Designing a binder for the edge of a β-sheet

An exposed β-strand poses a double chemical problem: its backbone needs hydrogen-bond partners in the right register, while the greasy and charged side chains around it need neighbours that suit them. The target here, a CpXC domain-containing protein from Erysipelotrichaceae, offers such a strand. All structures and binding effects below come from calculation, with nothing measured.

Target sequence: MKKRMFQMRCPFCGHSFQIMRDTLVIEGMDSHASRRLRNRTYFAHQCSQCRRMYDLVYPLILRCVDRFAIVLNVQCSPNDFGEPVYECSSPRQFYELYGILSDGADWRIVLWLENRLKQNYNCDVIYESFDMENSIYYFYVNDRIMAVKYKKEHNEI

Starting binder: NEDEDEYAYFLIAMIKLERSSSKKDRKKVKKILRKFLNEGEKELKKEKKNKKKKKKVDEGKLKID

Co-folded model of the target and the binder:
């Protein structure tokens, strides 16, 4: 675990403040961090002056040792870790990667499904979860939750 | 048979649910969607079996666009 002090500014009222944040997180050492990553509150911050909620964006590395690593706004070599490294540039992308990889879904299939759904419904699509037992992917599409059962019948396994 | 063609299929269903909905409501809705898709999958497989049977005897009988 590694911490840094960041100088931040509220995007709504301009209030300036300093805040300490972990820049390296190892999953499994802090159950609160894992819970907040899953429910998409990890980056959430409330301005002390105007009380508005928004995401704090800062460089972050999450390691799920031997499974995957996710990096936000941090330049990493492909060989910096023993596990596959996934890069993103926003809290939204970070949460999505975390959900996909934690659920054991194939991120290539998820992205392919998202692109097809975006084209078919001409709207934003947000990954929600994967039910591996039933081969069902869940997405938020506008004010709806969508379930997609996608399966290759080739039997194997 | 391993050389058999593989099927890939989509079954889609959706229900109105706000993103701010509780975890409990999400679980309930997912359960409904899962049941609906699994039933749809059963009907799809049943229809394929019926087409194989009717292909032997039915020549343009059933047409539901």
């Amino acid at each position: 675990m590694k911490k840094r002090m960041f100088q931040m500014r509220c995007p709504f009222c301009g209030h300036s403040f300093q805040i300490m944040r972990d820049t390296l997180v190892i999953e499994g050492m802090d159950s609160h961090a894992s819970r907040r990553l899953r429910n998409r509150t990890y980056f959430a911050h409330q301005c002390s002056q105007c009380r508005r909620m928004y995401d704090l964006v800062y460089p972050l590395i999450l390691r799920c040792v031997d499974r995957f690593a996710i990096v936000l706004n941090v330049q990493c070599s492909p060989n910096d870790f023993g596990e596959p490294v996934y890069e993103c540039s926003s809290p939204r992308q970070f949460y999505e990667l975390y959900g996909i990889l934690s659920d054991g879904a194939d991120w290539r299939i998820v992205l392919w499904l998202e692109n097809r759904l975006k084209q078919n419904y001409n709207c934003d699509v947000i990954y929600e979860s994967f039910d591996m037992e039933n081969s069902i992917y869940y997405f938020y599409v506008n004010d709806r939750i969508m379930a997609v059962k996608y399966k290759k019948e080739h039997n194997e396994i | 048979n391993e050389d058999e063609d593989e099927y890939a299929y989509f079954l889609i269903a959706m229900i109105k649910l706000e993103r701010s909905s509780s975890k409990k409501d999400r679980k309930k809705v997912k359960k409904i969607l899962r049941k609906f898709l699994n039933e749809g999958e059963k009907e799809l497989k049943k229809e394929k079996k019926n087409k194989k049977k009717k292909k032997k005897v039915d020549e343009g009988k059933l047409k539901i666009d």

The binder's first strand pairs with the target from D143 to E153, and its helix lies across target residues E128, I136, Y138 and K149. Every residue named with a number above 100 is the target's; the rest are the binder's. Each mutant is compared with the template, the best design so far, which changes only where stated.

What does A13R+E41L do to the interaction with the target? Prediction: It loosens it greatly. No reliable complex emerges. In the template, A13 pairs its backbone with A147 and helix residue E41 forms a salt bridge with K149. Arginine may crowd the strand, and leucine cannot keep the bridge.

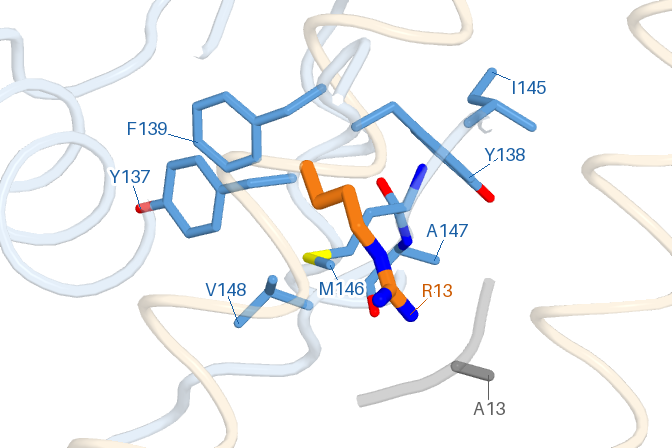
A13R near target A147, overlaid on the template's pose, with the old side chain gray, the new one orange and target residues blue. Only one of the repeated predictions is pictured each time, with dashes for its possible hydrogen bonds; the discussion ignores those that don't recur across predictions.

What happens to affinity when A8I+D25E is introduced? Prediction: It holds steady. Strand position 8 only grazes Y150 and K151 with either side chain, and helix position 25 makes no lasting target contact.

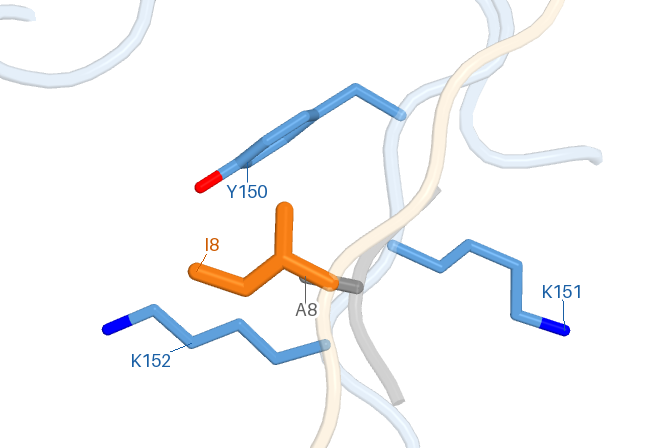
A8I beside target Y150, K151 and K152.

Does F10K+A13Y leave the binder binding better or worse than the template? Prediction: Far worse. The model cannot place the mutant with confidence. Strand residue F10 normally rests on W112, L113, V148 and Y150, a hydrophobic patch probably ill suited to lysine's charge. Tyrosine also adds bulk opposite A147.

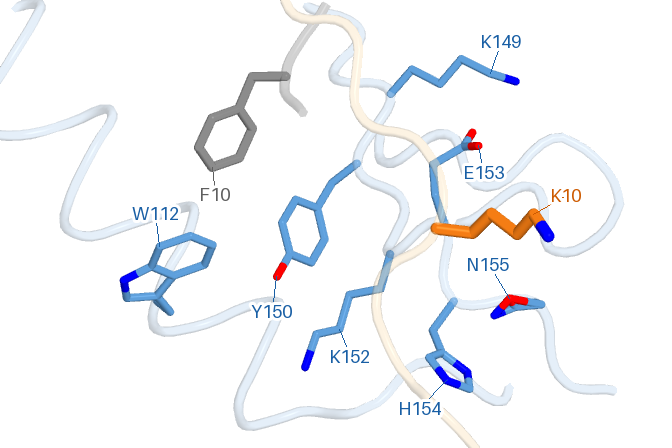
F10K overlaid on the template's pose, near target W112 and Y150.

Does K30W+L37M make the association less stable? Prediction: Yes, much less. The binding geometry becomes uncertain. In the template's helix, K30 forms a salt bridge with E128, hydrogen-bonds to S129 and the Y138 backbone, and lies against Y138 and I145. Tryptophan cannot reproduce that charged network, though methionine could also disturb L37's fit against I136, A147 and K149.

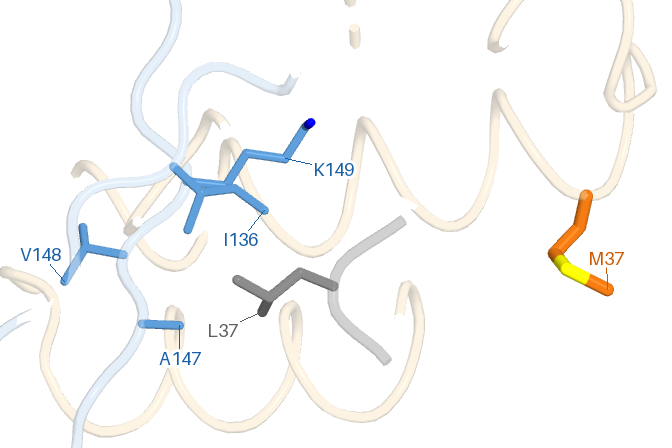
L37M overlaid on the template's pose, near target I136, A147 and K149.

What does F10Y+R26V do to the interaction? Prediction: Nothing notable. Y10 keeps V148 and Y150 but leaves W112 and L113. In the helix, V26 gives up the salt bridge with E128 and leans on I145. That bridge seems dispensable, or the new packing makes up for it.

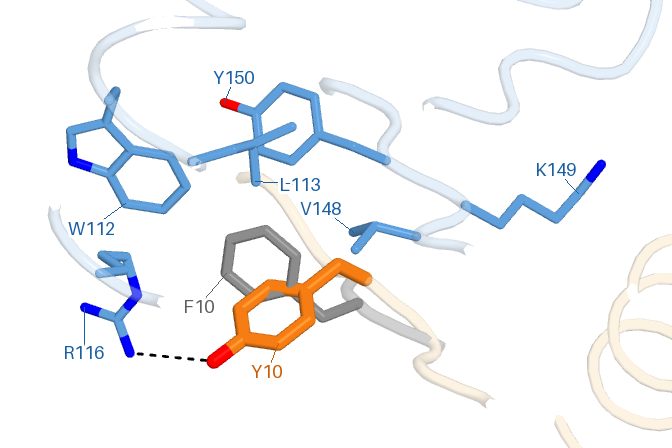
F10Y among target W112, L113, V148 and Y150.

What happens to affinity with A13M+L17N? Prediction: It falls sharply. M13 keeps its backbone pairing with A147. Loop residue L17 bonds to the D143 backbone and covers I145, whereas N17 merely brushes them. Y9 also loses its backbone pairing with K151, suggesting that the disturbance runs along the strand.

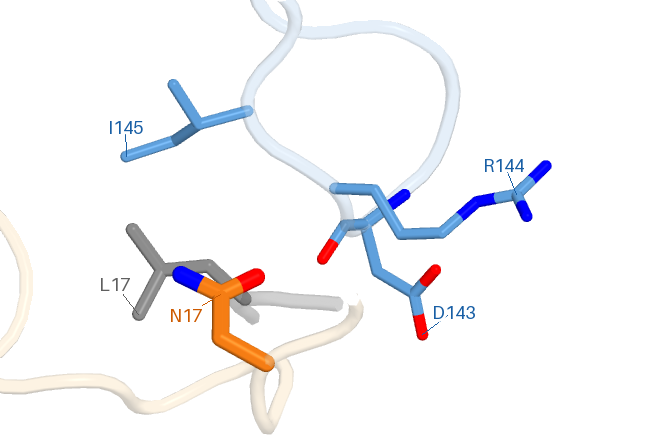
L17N beside target D143, R144 and I145.

Is binding better or worse with L17K+R19L? Prediction: Worse. K17 loses both the D143 backbone bond and the packing on I145. Further along the loop, position 19 moves from Y140 to I145, apparently without making good the loss.

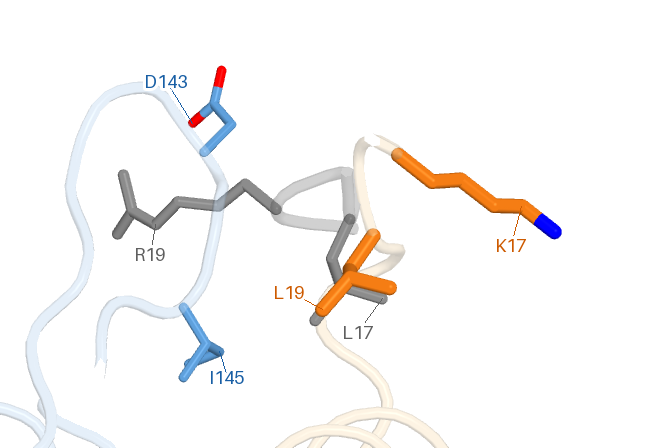
L17K+R19L near target D143 and I145, with the old binder overlaid on the new pose.

Does A13F+K30S destabilize the association? Prediction: Yes, severely. No dependable pose is found. Serine is too short and lacks the charge to replace K30's links to E128, S129 and Y138, while phenylalanine may be too large opposite A147. Either could be responsible.

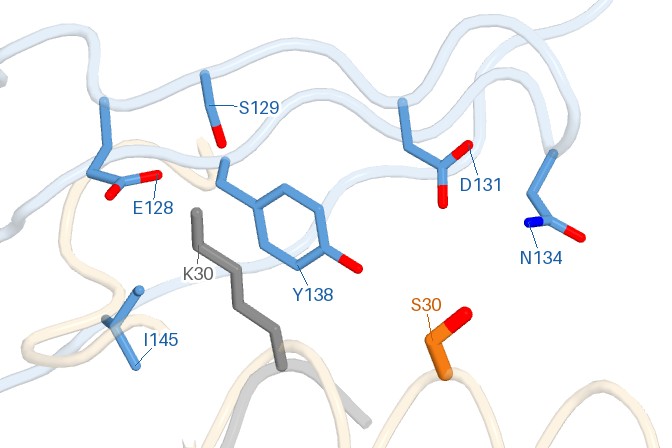
K30S overlaid on the template's pose, near target E128, S129 and Y138.

What does L17Y+R26N do to the interaction? Prediction: It loosens it. Y17 keeps the D143 backbone bond and touches Y140, D143, R144 and I145. N26 trades the E128 salt bridge for a hydrogen bond to Y140 and contact with I145. K16 and R19 lose their packing, but with so much gained, the contacts do not clearly explain the decline.

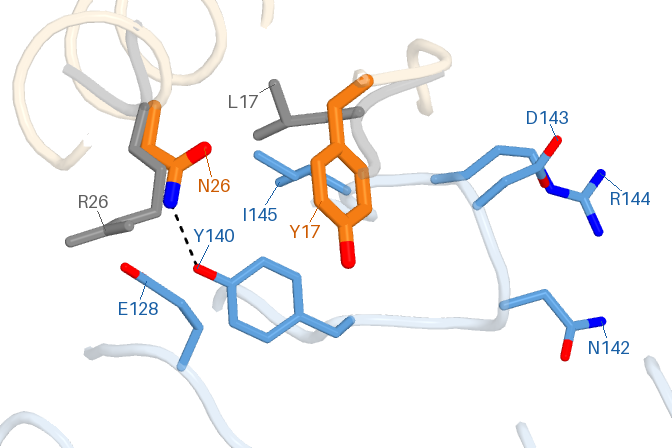
L17Y+R26N near target E128, Y140, D143 and I145.

What happens to affinity with K16R+E18M? Prediction: It drops steeply. The complex is no longer reliably modelled. K16, at the strand's end, rests on D143, and loop residue E18 sits near that same acid. Keeping a positive charge and removing a repulsion look harmless, so these contacts leave the result unexplained.

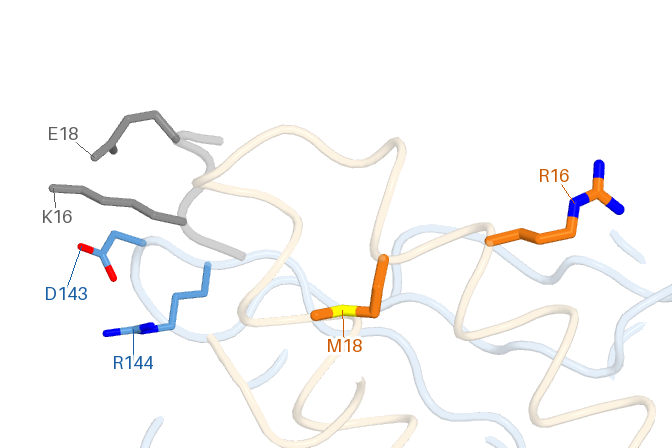
K16R+E18M overlaid on the template's pose, beside target D143 and R144.

Does I15P+E41Q bind better or worse? Prediction: Far worse. Its placement is uncertain. I15 pairs its backbone with I145, and proline, lacking an amide hydrogen, probably breaks that pairing. Glutamine also removes the charge that E41 offers K149.

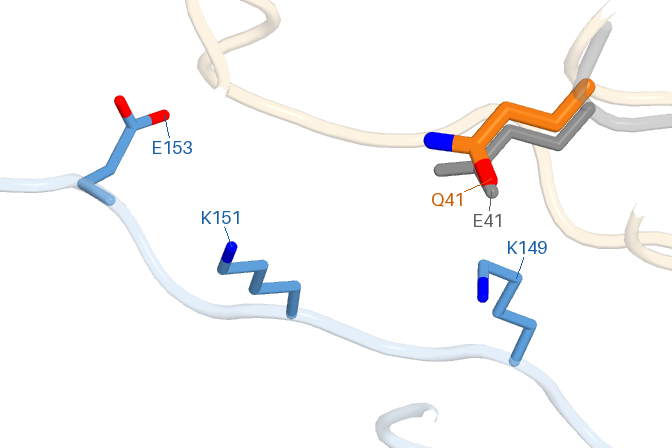
E41Q near target K149, K151 and E153.

Does A8K+I12R make the association less stable? Prediction: Yes, by a wide margin. The model settles on no trustworthy arrangement. Strand residue I12 lies on M146 and V148, where arginine's charge would plausibly be costly. K8 also brings positive charge near K151 and K152.

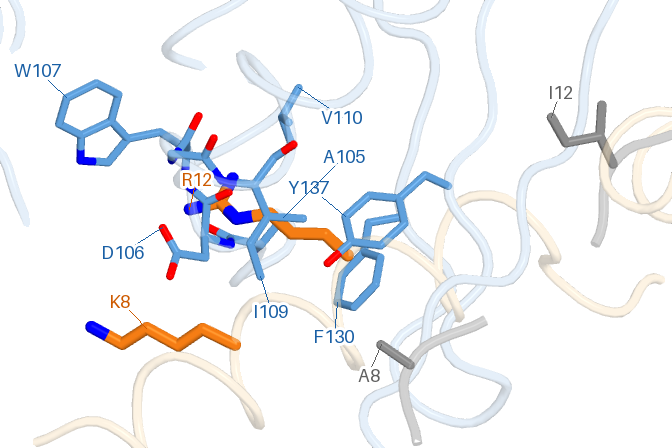
A8K+I12R overlaid on the template's pose, with target W107, R108, I109 and V110 among the residues drawn.

What does F10L+K48N do to the interaction? Prediction: It tightens it. L10 keeps V148 and Y150 and touches R116 in place of W112 and L113, while Y7 gains contact with N155. Helix position 48 stays clear of the target. Leucine may fit the patch better, but the two changes are not tested separately. This mutant becomes the template.

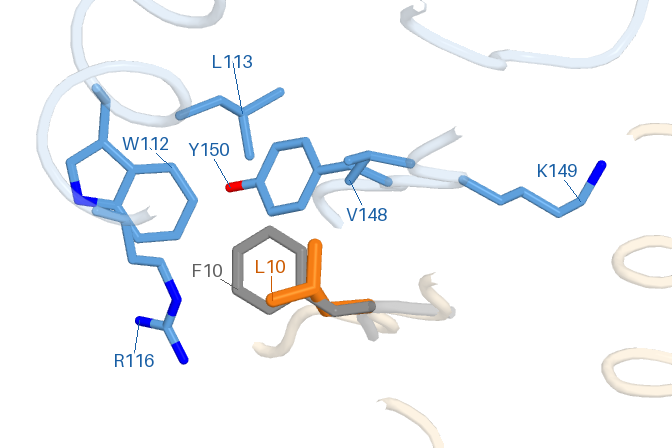
F10L among target W112, L113, R116, V148 and Y150.

What happens to affinity with L11V+L33F? Prediction: It falls sharply. V11 loses the backbone pairing with K149, and Y7 and Y9 lose theirs with E153 and K151. In the helix, F33 adds I145 to its contacts with Y138 and A147. A bulkier helix face or a shorter strand side chain may pull the strand out of alignment.

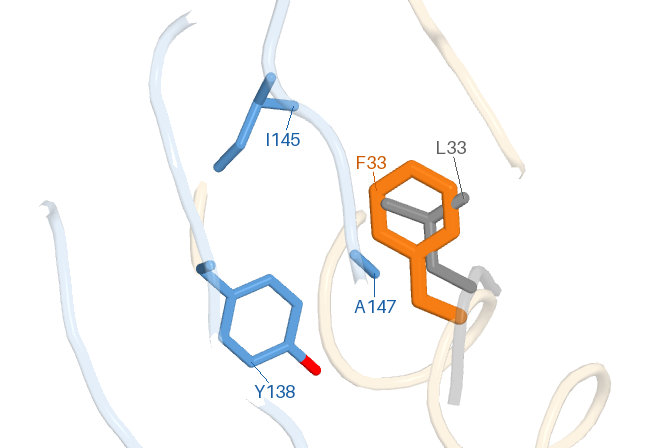
L33F against target Y138, I145 and A147.

Is binding better or worse with F36T+N38K? Prediction: Neither; it looks about equal. Helix position 36 makes no lasting target contact. K38 drops the hydrogen bonds that N38 makes to N134 and K149, while E59 gains a salt bridge with R116. The lost bonds may be minor, or offset.

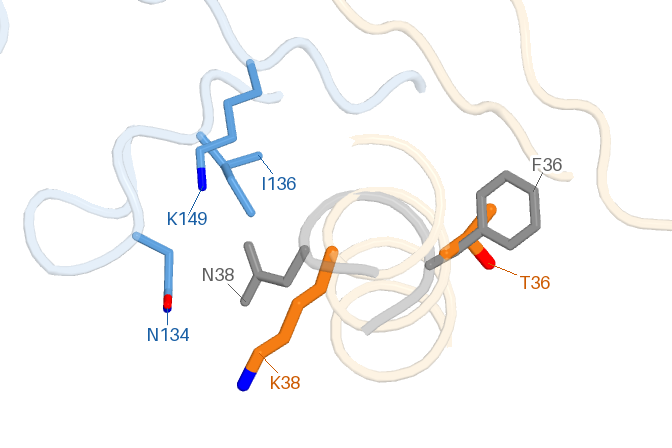
F36T+N38K with target N134, I136 and K149.

Does R19F+K30L destabilize the association? Prediction: Yes, greatly. No convincing complex results. R19 lies against I126 and Y140 in this template, and phenylalanine may fit differently. Leucine removes K30's polar bonds, and, as with tryptophan and serine, the missing ammonium group is a likely cause.

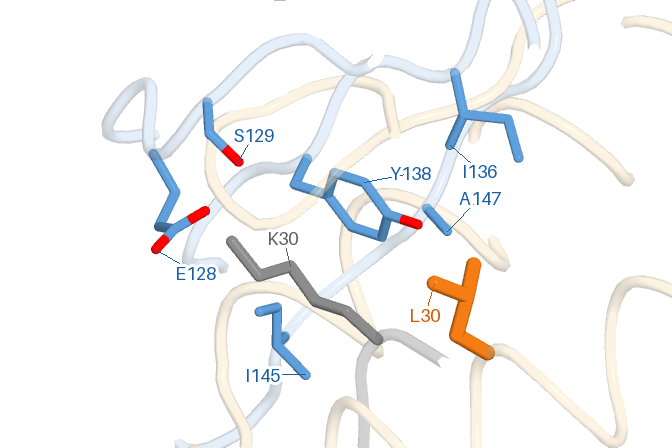
K30L overlaid on the template's pose, near target E128, S129 and Y138.

What does E6W+L11Y do to the interaction? Prediction: It loosens it greatly. W6, at the strand's start, adds K152 to its contact with H154. Y11 keeps the K149 backbone pairing and also packs against that residue. These contacts offer no explanation for the loss.

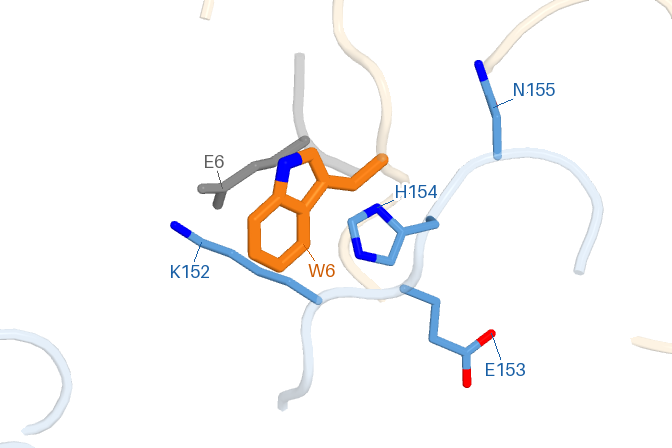
E6W near target K152 and H154, with the old binder overlaid on the new pose.

What happens to affinity with M14W+N38K? Prediction: It holds steady. On the strand, W14 keeps methionine's contacts with R144 and M146 but not Y121, so there seems to be room for a ring. K38 again gives up the bonds to N134 and K149 at no evident cost.

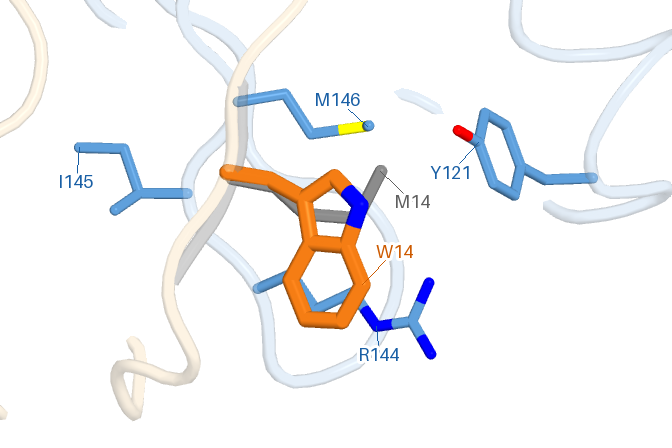
M14W near target Y121, R144 and M146.

Does M14Y+K63E bind better or worse than the template? Prediction: Better. Y14 lies on R144 and M146, leaving Y121, and I12 loses M146. Position 63, on the binder's second strand, has no lasting target contact. Tyrosine may suit the arginine and methionine, or E63 may help by reducing the binder's large positive charge; the contacts do not decide it. This mutant becomes the template.

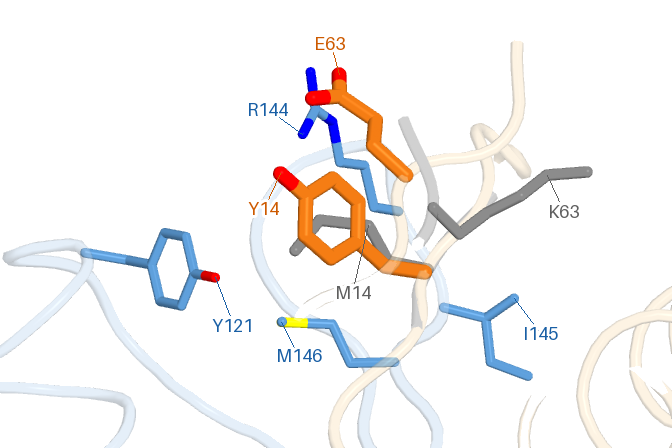
M14Y+K63E, with target Y121, R144, I145 and M146 drawn.

The best design overall carries F10L+M14Y+K48N+K63E and is predicted to bind better than the start, with a confidently modelled interface.

Final binder: NEDEDEYAYLLIAYIKLERSSSKKDRKKVKKILRKFLNEGEKELKKENKNKKKKKKVDEGKLEID

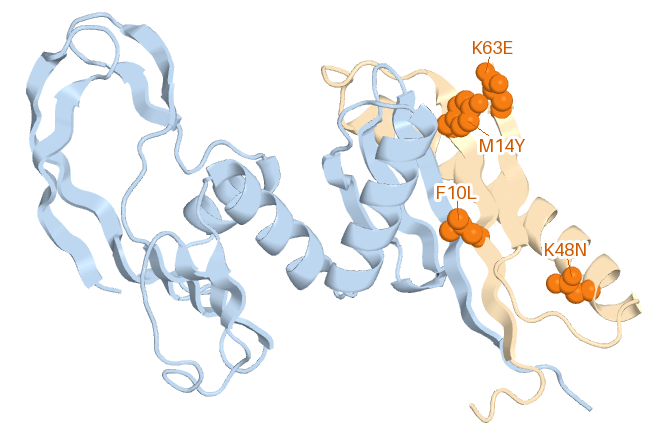
The final complex, with the target pale blue, the binder pale orange and the side chains that differ from the start as orange spheres.

For this target, the predictions favor an unbroken strand, with binder positions 7, 9, 11, 13, 15 and 17 pairing with target E153, K151, K149, A147, I145 and D143. Along it they favor leucine at 10 against V148 and Y150, isoleucine at 12 against V148, and tyrosine at 14 against R144 and M146. They also favor keeping A13 small and retaining leucine at 11 and 17. On the helix, they favor K30 for E128, S129 and Y138, leucines at 33 and 37 over A147, and E41 beside K149. Positions 8, 25, 26, 36 and 38 tolerate at least some substitution.

The changes to avoid appear to be bulk at 13, charge at 10 or 12, proline within the paired strand, and loss of the lysine at 30. Because every mutant carries two changes, these preferences remain inferences, best supported at 13, 17 and 30, where several different replacements all accompany weaker predicted binding.